# Mutations in a minibinder against CheW

The target is the bacterial purine-binding chemotaxis protein CheW.

Target sequence: MSEKRKTGTAGDRISVIEINTLWFGIDILKSREVIPLPRITPVPNTPEFVLGVFNLRGDIFTLLDISTILDMKAKQIQNSDMVILLDNNNTSLGILADRILGVRFIDNTRLKPSRGVVSQKMAEFVAGVLTEKNSEIYLLDIDRLFASAALRADNY

Starting binder sequence: MRRKKRKKFSSFSNQFNLLKIFFKFAAKNGGGHPKEVYEEMKELLETLKEARKSPEKGDDEKKKERYEFVSELIEVLEEEIEEIKKKMR

Folding the sequences together gives this model.
Amino acid sequence: MSEKRKTGTAGDRISVIEINTLWFGIDILKSREVIPLPRITPVPNTPEFVLGVFNLRGDIFTLLDISTILDMKAKQIQNSDMVILLDNNNTSLGILADRILGVRFIDNTRLKPSRGVVSQKMAEFVAGVLTEKNSEIYLLDIDRLFASAALRADNY
Amino acid sequence: MRRKKRKKFSSFSNQFNLLKIFFKFAAKNGGGHPKEVYEEMKELLETLKEARKSPEKGDDEKKKERYEFVSELIEVLEEEIEEIKKKMR
Repeated sequence: MSEKRKTGTAGDRISVIEINTLWFGIDILKSREVIPLPRITPVPNTPEFVLGVFNLRGDIFTLLDISTILDMKAKQIQNSDMVILLDNNNTSLGILADRILGVRFIDNTRLKPSRGVVSQKMAEFVAGVLTEKNSEIYLLDIDRLFASAALRADNY
Repeated sequence: MRRKKRKKFSSFSNQFNLLKIFFKFAAKNGGGHPKEVYEEMKELLETLKEARKSPEKGDDEKKKERYEFVSELIEVLEEEIEEIKKKMR
């Protein structure tokens, strides 16, 4: 029968990306695919976090730099950058990343709260922190992040 | 009682409205760079036209929705390009 409604454990896997030397996790169920940075068409007079749009197989995607939403320095676009495409309620959005580090299983016994570990502004969008060897992975709350981006764009 | 699907944030409808607003805003309130805005809008128009021509997978409803979405953006963008051309004279 249909198993989609019974996959509540799918949040145990994340895609790990790197932005400005920090590692972020995105629920695998909210990610669609990863592509090399495509040619980006700027959209005039959009907020700085809106890098532009691109055509992928007939779909128009909006490319975001989420760095400033996460209280980080705005990322400079580099030819080696990657884009993670999101599959969230028919959303045609992508996030710019320095690197894609692959998929990880989450060990919930090692998950720590984000409060006191990251800035207060970043903590609003970080559901938890996972320590892996010499690095911390900040688990993104994608729904909250997109709600904030939408409000910022609407208010611009 | 027929419940229309109220989309969450970042739906096609929301993305469509945001881009449409940006295109109109850019043409009327672009900074002191009308020629640069015009060239960027022309490039964007090419991107949209190429997207509309691309063959797509999916059911008929999604194909139609995508085509209508891109077509409306093209119409808005073409109108705003004409407006910015008037400012370049």

All structures and binding changes are computed, not measured, and reflect how a prediction model rates each variant's interface.

## The binder's helices

The first variant, N14G+E40R, alters helices 1 and 2 of the starting baseline, whose contacts are unknown because it cannot be placed reliably on CheW. With both mutations in place, predicted binding stays about level, and neither is kept. Binder Arg40 rests against target Pro44, while Gly14 makes no lasting contact.

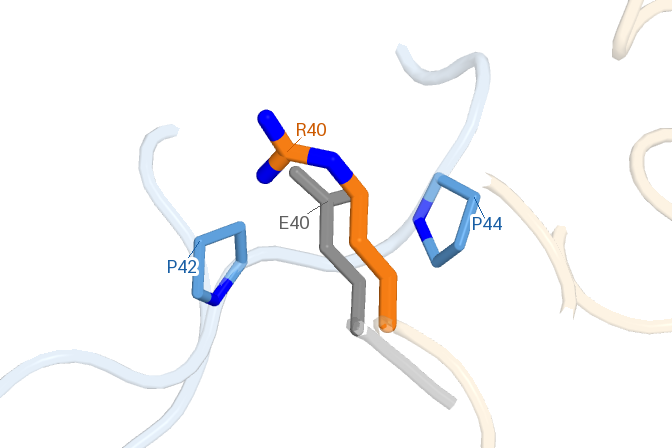
E40R beside target Pro42 and Pro44, with the old side chain gray, the new one orange and target residues blue. The close-ups each come from a single predicted structure, whose polar contacts are dashed; the discussion ignores those that don't recur across predictions.

N29P+L44Q changes the same helices. There is reason to expect that it makes binding weaker, and it is dropped. Placement remains uncertain, but proline may disrupt helix 1, and glutamine may remove useful hydrophobic surface.

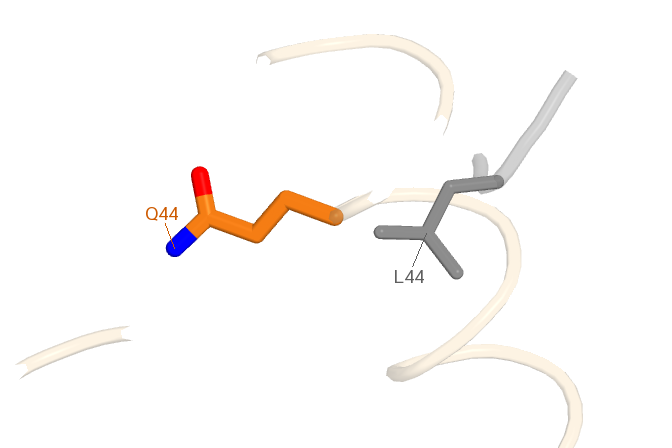
L44Q, with the old binder overlaid on the new pose and no target residue close enough to draw.

F12L+E43F+R66D changes a loop and helices 2 and 3. In the prediction, this variant seems to bind less strongly than the baseline, which is retained. No dependable contacts emerge to explain the loss.

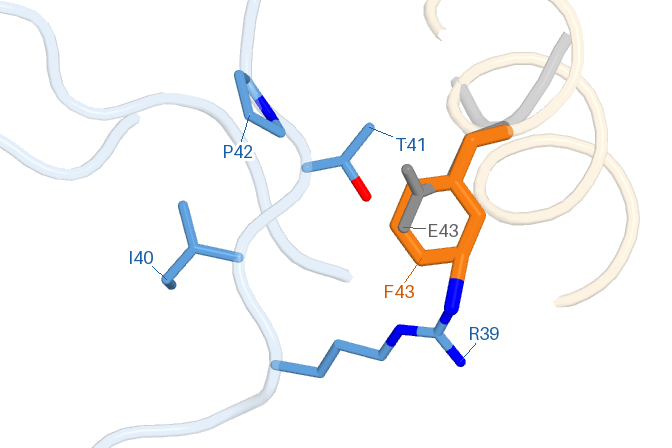
E43F near target Arg39, Ile40, Thr41 and Pro42.

L19I+N29H is confined to helix 1. When it is introduced, the modelled complex is essentially no tighter or weaker, and the baseline stands. Reshaping one hydrophobic side chain and exchanging a polar one leaves the binder's position unresolved.

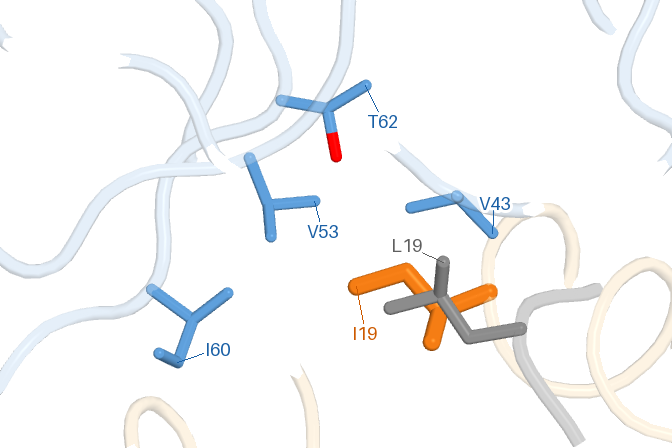
L19I near target Val43, Val53, Ile60 and Thr62.

The binder is next modified through N29K+S54D+R66K, one mutation per helix, and its predicted affinity rises, making this the baseline. A defined pose appears, with binder Lys66 forming a salt bridge to target Asp59. Binder Lys29 grazes target Asn45, and binder Asp54 lightly meets target Asn55, Arg57 and Gly58. The charge pair may help, but the original arginine is also positive, and no mutation can be credited alone.

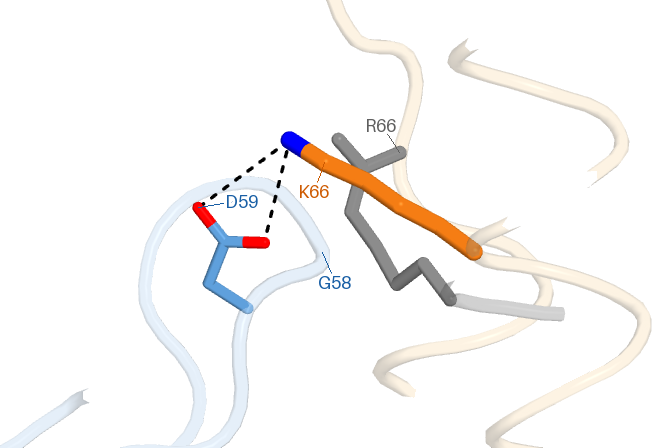
R66K beside target Gly58 and Asp59.

## The target's C-terminus and charged contacts

In N14T+F25L+E43Y, the outgoing binder Asn14 lies against target Asn90, and binder Phe25 against target Asn45, Thr46, Pro47 and Tyr156. Binder Glu43 forms a salt bridge with target Arg39 and touches Thr41. With these mutations, computed binding stays roughly level, and the baseline is unchanged. Binder Thr14 and Leu25 make only glancing contacts, and Tyr43 keeps target Thr41 but loses the bridge. Closer packing of binder Lys29 against target Asn45 and Tyr156 may compensate.

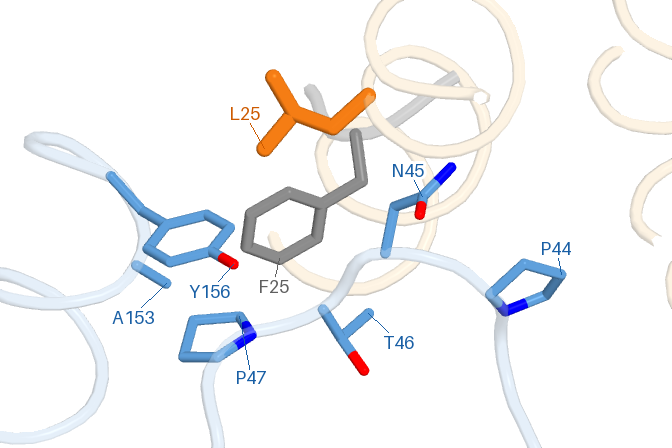
F25L among target Asn45, Thr46, Pro47, Ala153 and Tyr156.

K24R+K66E replaces binder Lys24, which hydrogen-bonds to the backbone of target Asp154, and binder Lys66, the partner of target Asp59. There is reason to expect that it makes binding far weaker, and it is discarded. The defined pose disappears. Repulsion from target Asp59 is plausible, since both variants with an acid at binder position 66 fare worse, although neither isolates it.

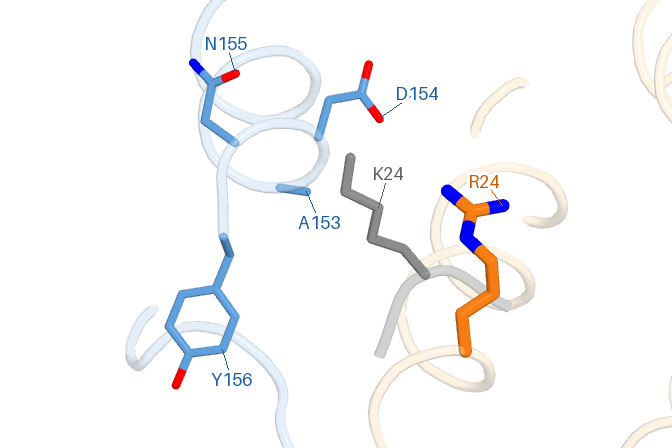
K24R beside target Ala153, Asp154, Asn155 and Tyr156.

E43Y+E50N replaces binder Glu43, paired with target Arg39, and binder Glu50, which skims target Asn55. The modelled variant seems to bind far less strongly than the baseline and is rejected. It has no reliable placement. Because E43Y is tolerated alongside N14T+F25L, the lost bridge alone is an incomplete explanation; E50N or the combination may be responsible.

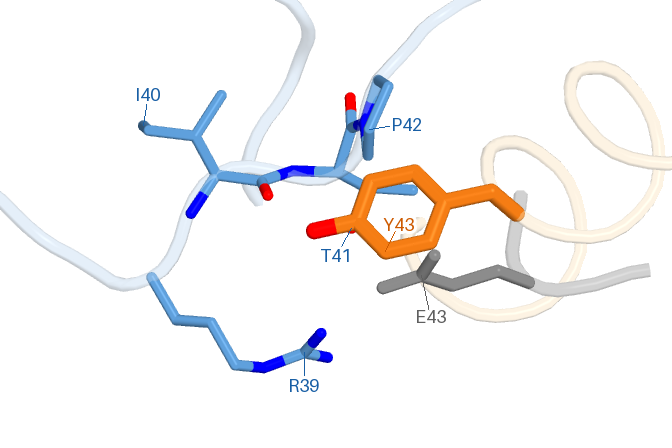
E43Y overlaid on the earlier pose, near target Arg39, Ile40, Thr41 and Pro42.

## The strands around target Ile60

Q15M+E56W+V70T replaces binder Gln15, which hydrogen-bonds to target Ser92 and the backbone of target Ile60. Binder Glu56 only brushes target Arg57, and binder Val70 has no consistent contact. When these mutations are introduced, the predicted complex is weaker, and they are not kept. The pose becomes uncertain, possibly because methionine cannot reproduce the hydrogen bonds of glutamine's amide.

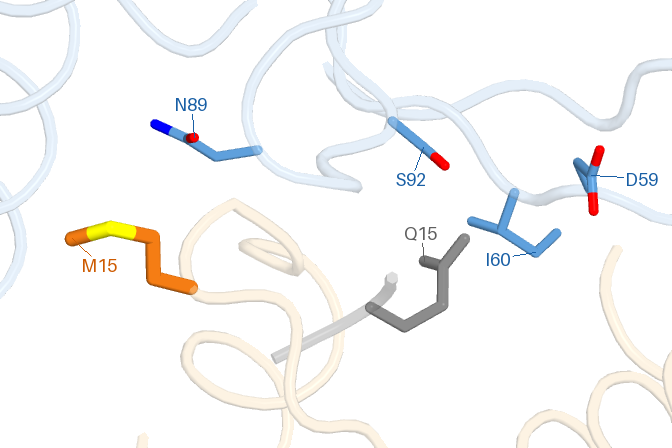
Q15M overlaid on the earlier pose, near target Asp59, Ile60, Asn89 and Ser92.

A51L+E56I changes binder Glu56 again, along with Ala51, which nestles against target Asn55, Gly58 and Ile60. Modified this way, the binder's predicted affinity falls sharply, and the baseline stays. The binder no longer settles into a clear position. Leucine may be too bulky for alanine's site, although both variants with a hydrophobic residue at position 56 also lose ground.

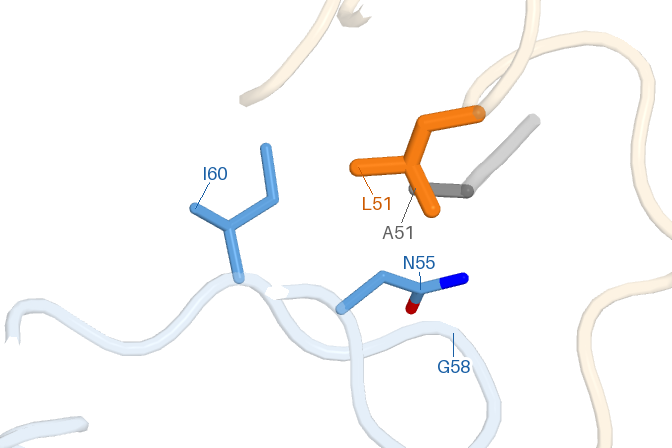
A51L against target Asn55, Gly58 and Ile60.

## The middle of binder helix 1

L18K+I21L replaces binder Leu18, which sits against target Val53 and Ile60, and binder Ile21, which just reaches target Thr46 and Ala153. With the pair in place, predicted binding falls, so it is dropped. No clear pose remains, perhaps because burying a charged lysine against hydrophobic side chains is costly.

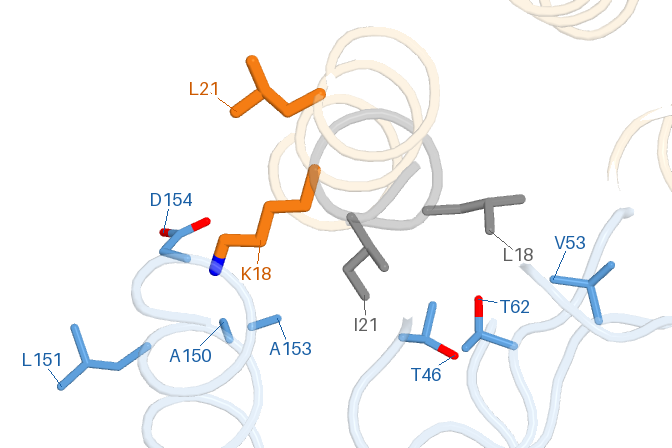
L18K+I21L overlaid on the earlier pose, near target residues including Thr46, Val53, Leu151 and Ala153.

I21Q changes only that lightly engaged isoleucine. There is reason to expect that it makes binding far stronger, and it becomes the baseline. Binder Gln21 merely grazes target Ala153 and Tyr156, but the pose shifts: binder Leu18 now packs against both, and binder Phe22 against target Tyr156. The benefit therefore appears indirect, with a polar residue here favoring an arrangement that seats its hydrophobic neighbors better.

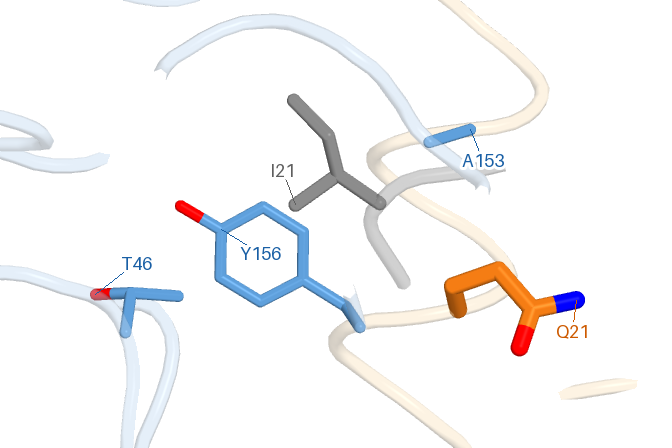
I21Q near target Thr46, Ala153 and Tyr156.

## The binder's loops

P55A+G58R alters binder Pro55 in helix 2 and Gly58 in the following loop, neither in regular contact with CheW. In the prediction, this variant seems to bind far more strongly than the baseline, and replaces it. Binder Arg58 hydrogen-bonds to the backbone of target Arg57, and binder Asp54 to target Asn55, while binder Gln21 settles against target Ala153. Target Gly58 loses its packing with binder Ala51 but lightly meets Ala55. Arginine's reach and a more regular helix without proline may both contribute; their effects are not separated.

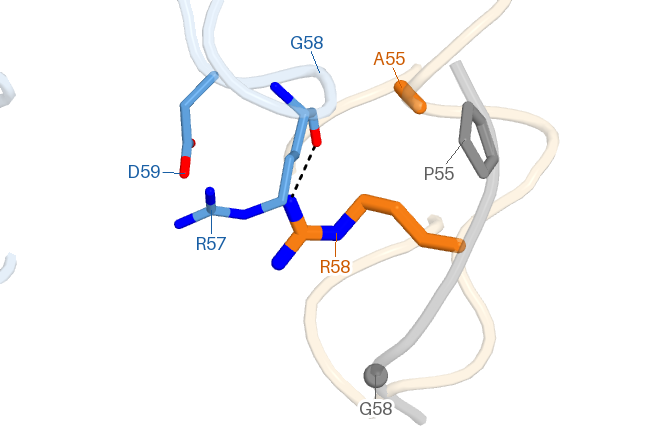
P55A+G58R near target Arg57, Gly58 and Asp59, with the old binder overlaid on the new pose.

K5E reverses the charge of binder Lys5, an N-terminal loop residue without a stable target partner. When it is introduced, the computed complex is about as tight as before, and it is not adopted. Glutamate also finds no partner, which probably explains the indifference.

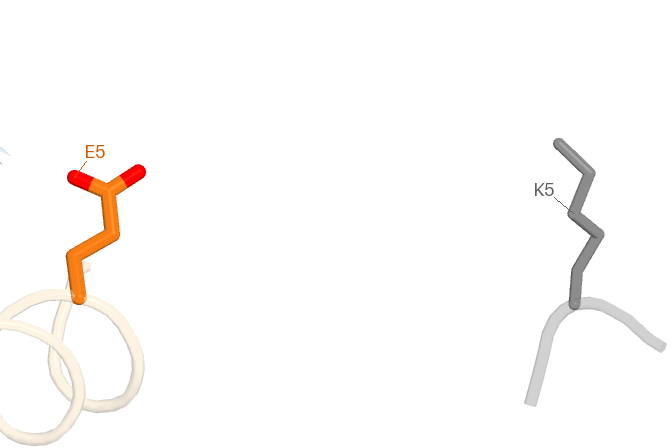
K5E, with the old binder overlaid on the new pose and no target residue within drawing distance.

## The ends of binder helix 1

Through G32D, the binder gains a charge at a position with no persistent target contact. Its predicted affinity holds roughly steady, and glycine stays. The aspartate is likewise unengaged. Elsewhere, binder Phe22 gains packing with target Val43, and binder Phe25 with target Asn45. This may offset packing lost by binder Leu18, Gln21 and Phe22 around target Ala153 and Tyr156.

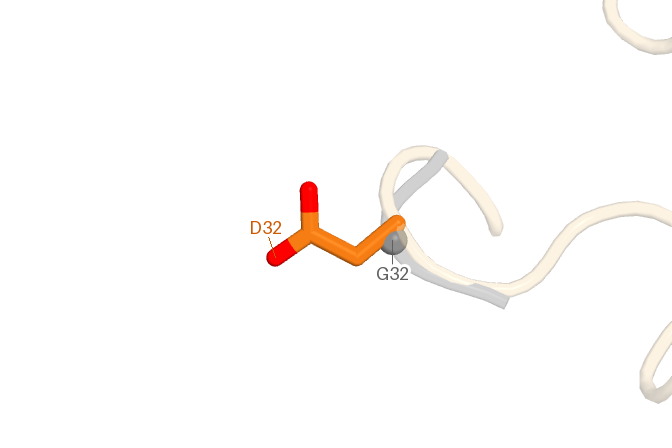
G32D, with no target residue near enough to show.

N14G+A26Q+G30A replaces binder Ala26, which rests on target Pro44 and hydrogen-bonds through its backbone to target Asn45. Binder Asn14 and Gly30 brush target Asn90 and Asn45, respectively. With these mutations in place, predicted binding stays about level, and the baseline is retained. Binder Gln26 packs and hydrogen-bonds with target Asn45 and Pro44, bonding to the latter's backbone, while binder Gly14 and Ala30 remain marginal. Binder Gln21 gains hydrogen bonds to target Asp154, but packing around target Ala153 and Tyr156 again recedes, possibly cancelling the gains.

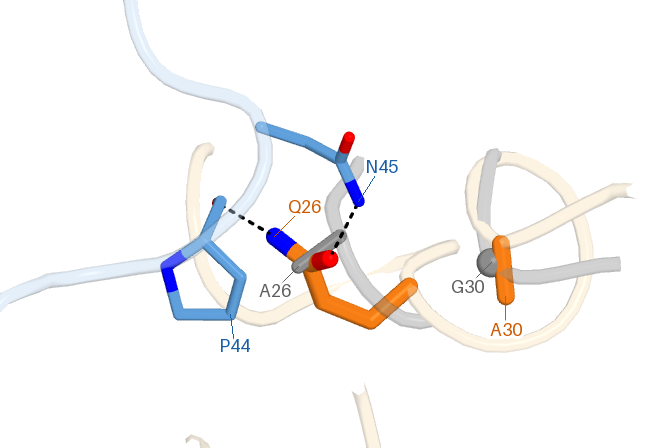
A26Q+G30A beside target Pro44 and Asn45.

## The whole interface

The best design carries I21Q+N29K+S54D+P55A+G58R+R66K. Its interface is confidently modelled, and it is predicted to bind far better than the starting binder.

Final binder sequence: MRRKKRKKFSSFSNQFNLLKQFFKFAAKKGGGHPKEVYEEMKELLETLKEARKDAEKRDDEKKKEKYEFVSELIEVLEEEIEEIKKKMR

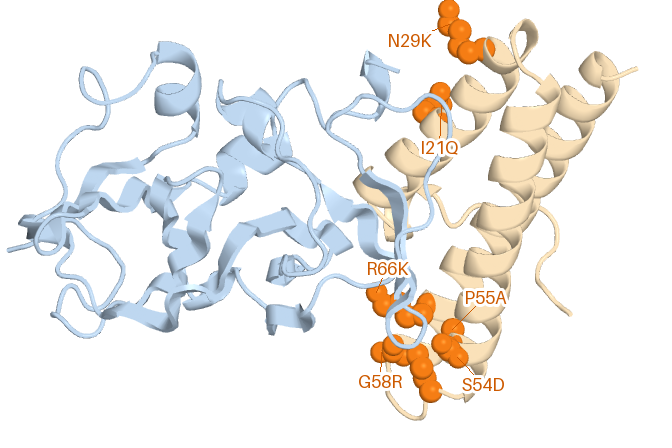
The final complex, with the target pale blue, the binder pale orange and side chains that differ from the start as orange spheres.

The predictions favor a hydrophobic center on helices 1 and 2. Binder Leu18 covers target Leu151, Ala153 and Tyr156, and binder Phe22 meets target Thr46, Pro47, Val50 and Tyr156. Binder Phe23 and Leu44 contact target Val43, while binder Leu48 and the small Ala51 contact target Ile60. Beside this center, glutamine is preferred to isoleucine at binder position 21, the only gain traced to a single mutation.

The favored design surrounds this center with polar partners. Binder Gln15 hydrogen-bonds to the target backbone at Ile60 and Ser92, and binder Thr47, Asp54 and Arg58 bond to target Thr41, Asn55 and the Arg57 backbone, respectively. Binder Glu43 and Lys66 supply opposite charges to target Arg39 and Asp59.

On evidence from combined mutations, the predictions argue against an acid at binder position 66, lysine at 18, bulk at 51, hydrophobic residues at 56, and loss of Gln15 or Glu50. Acids at the unengaged positions 5 and 32 bring no predicted benefit.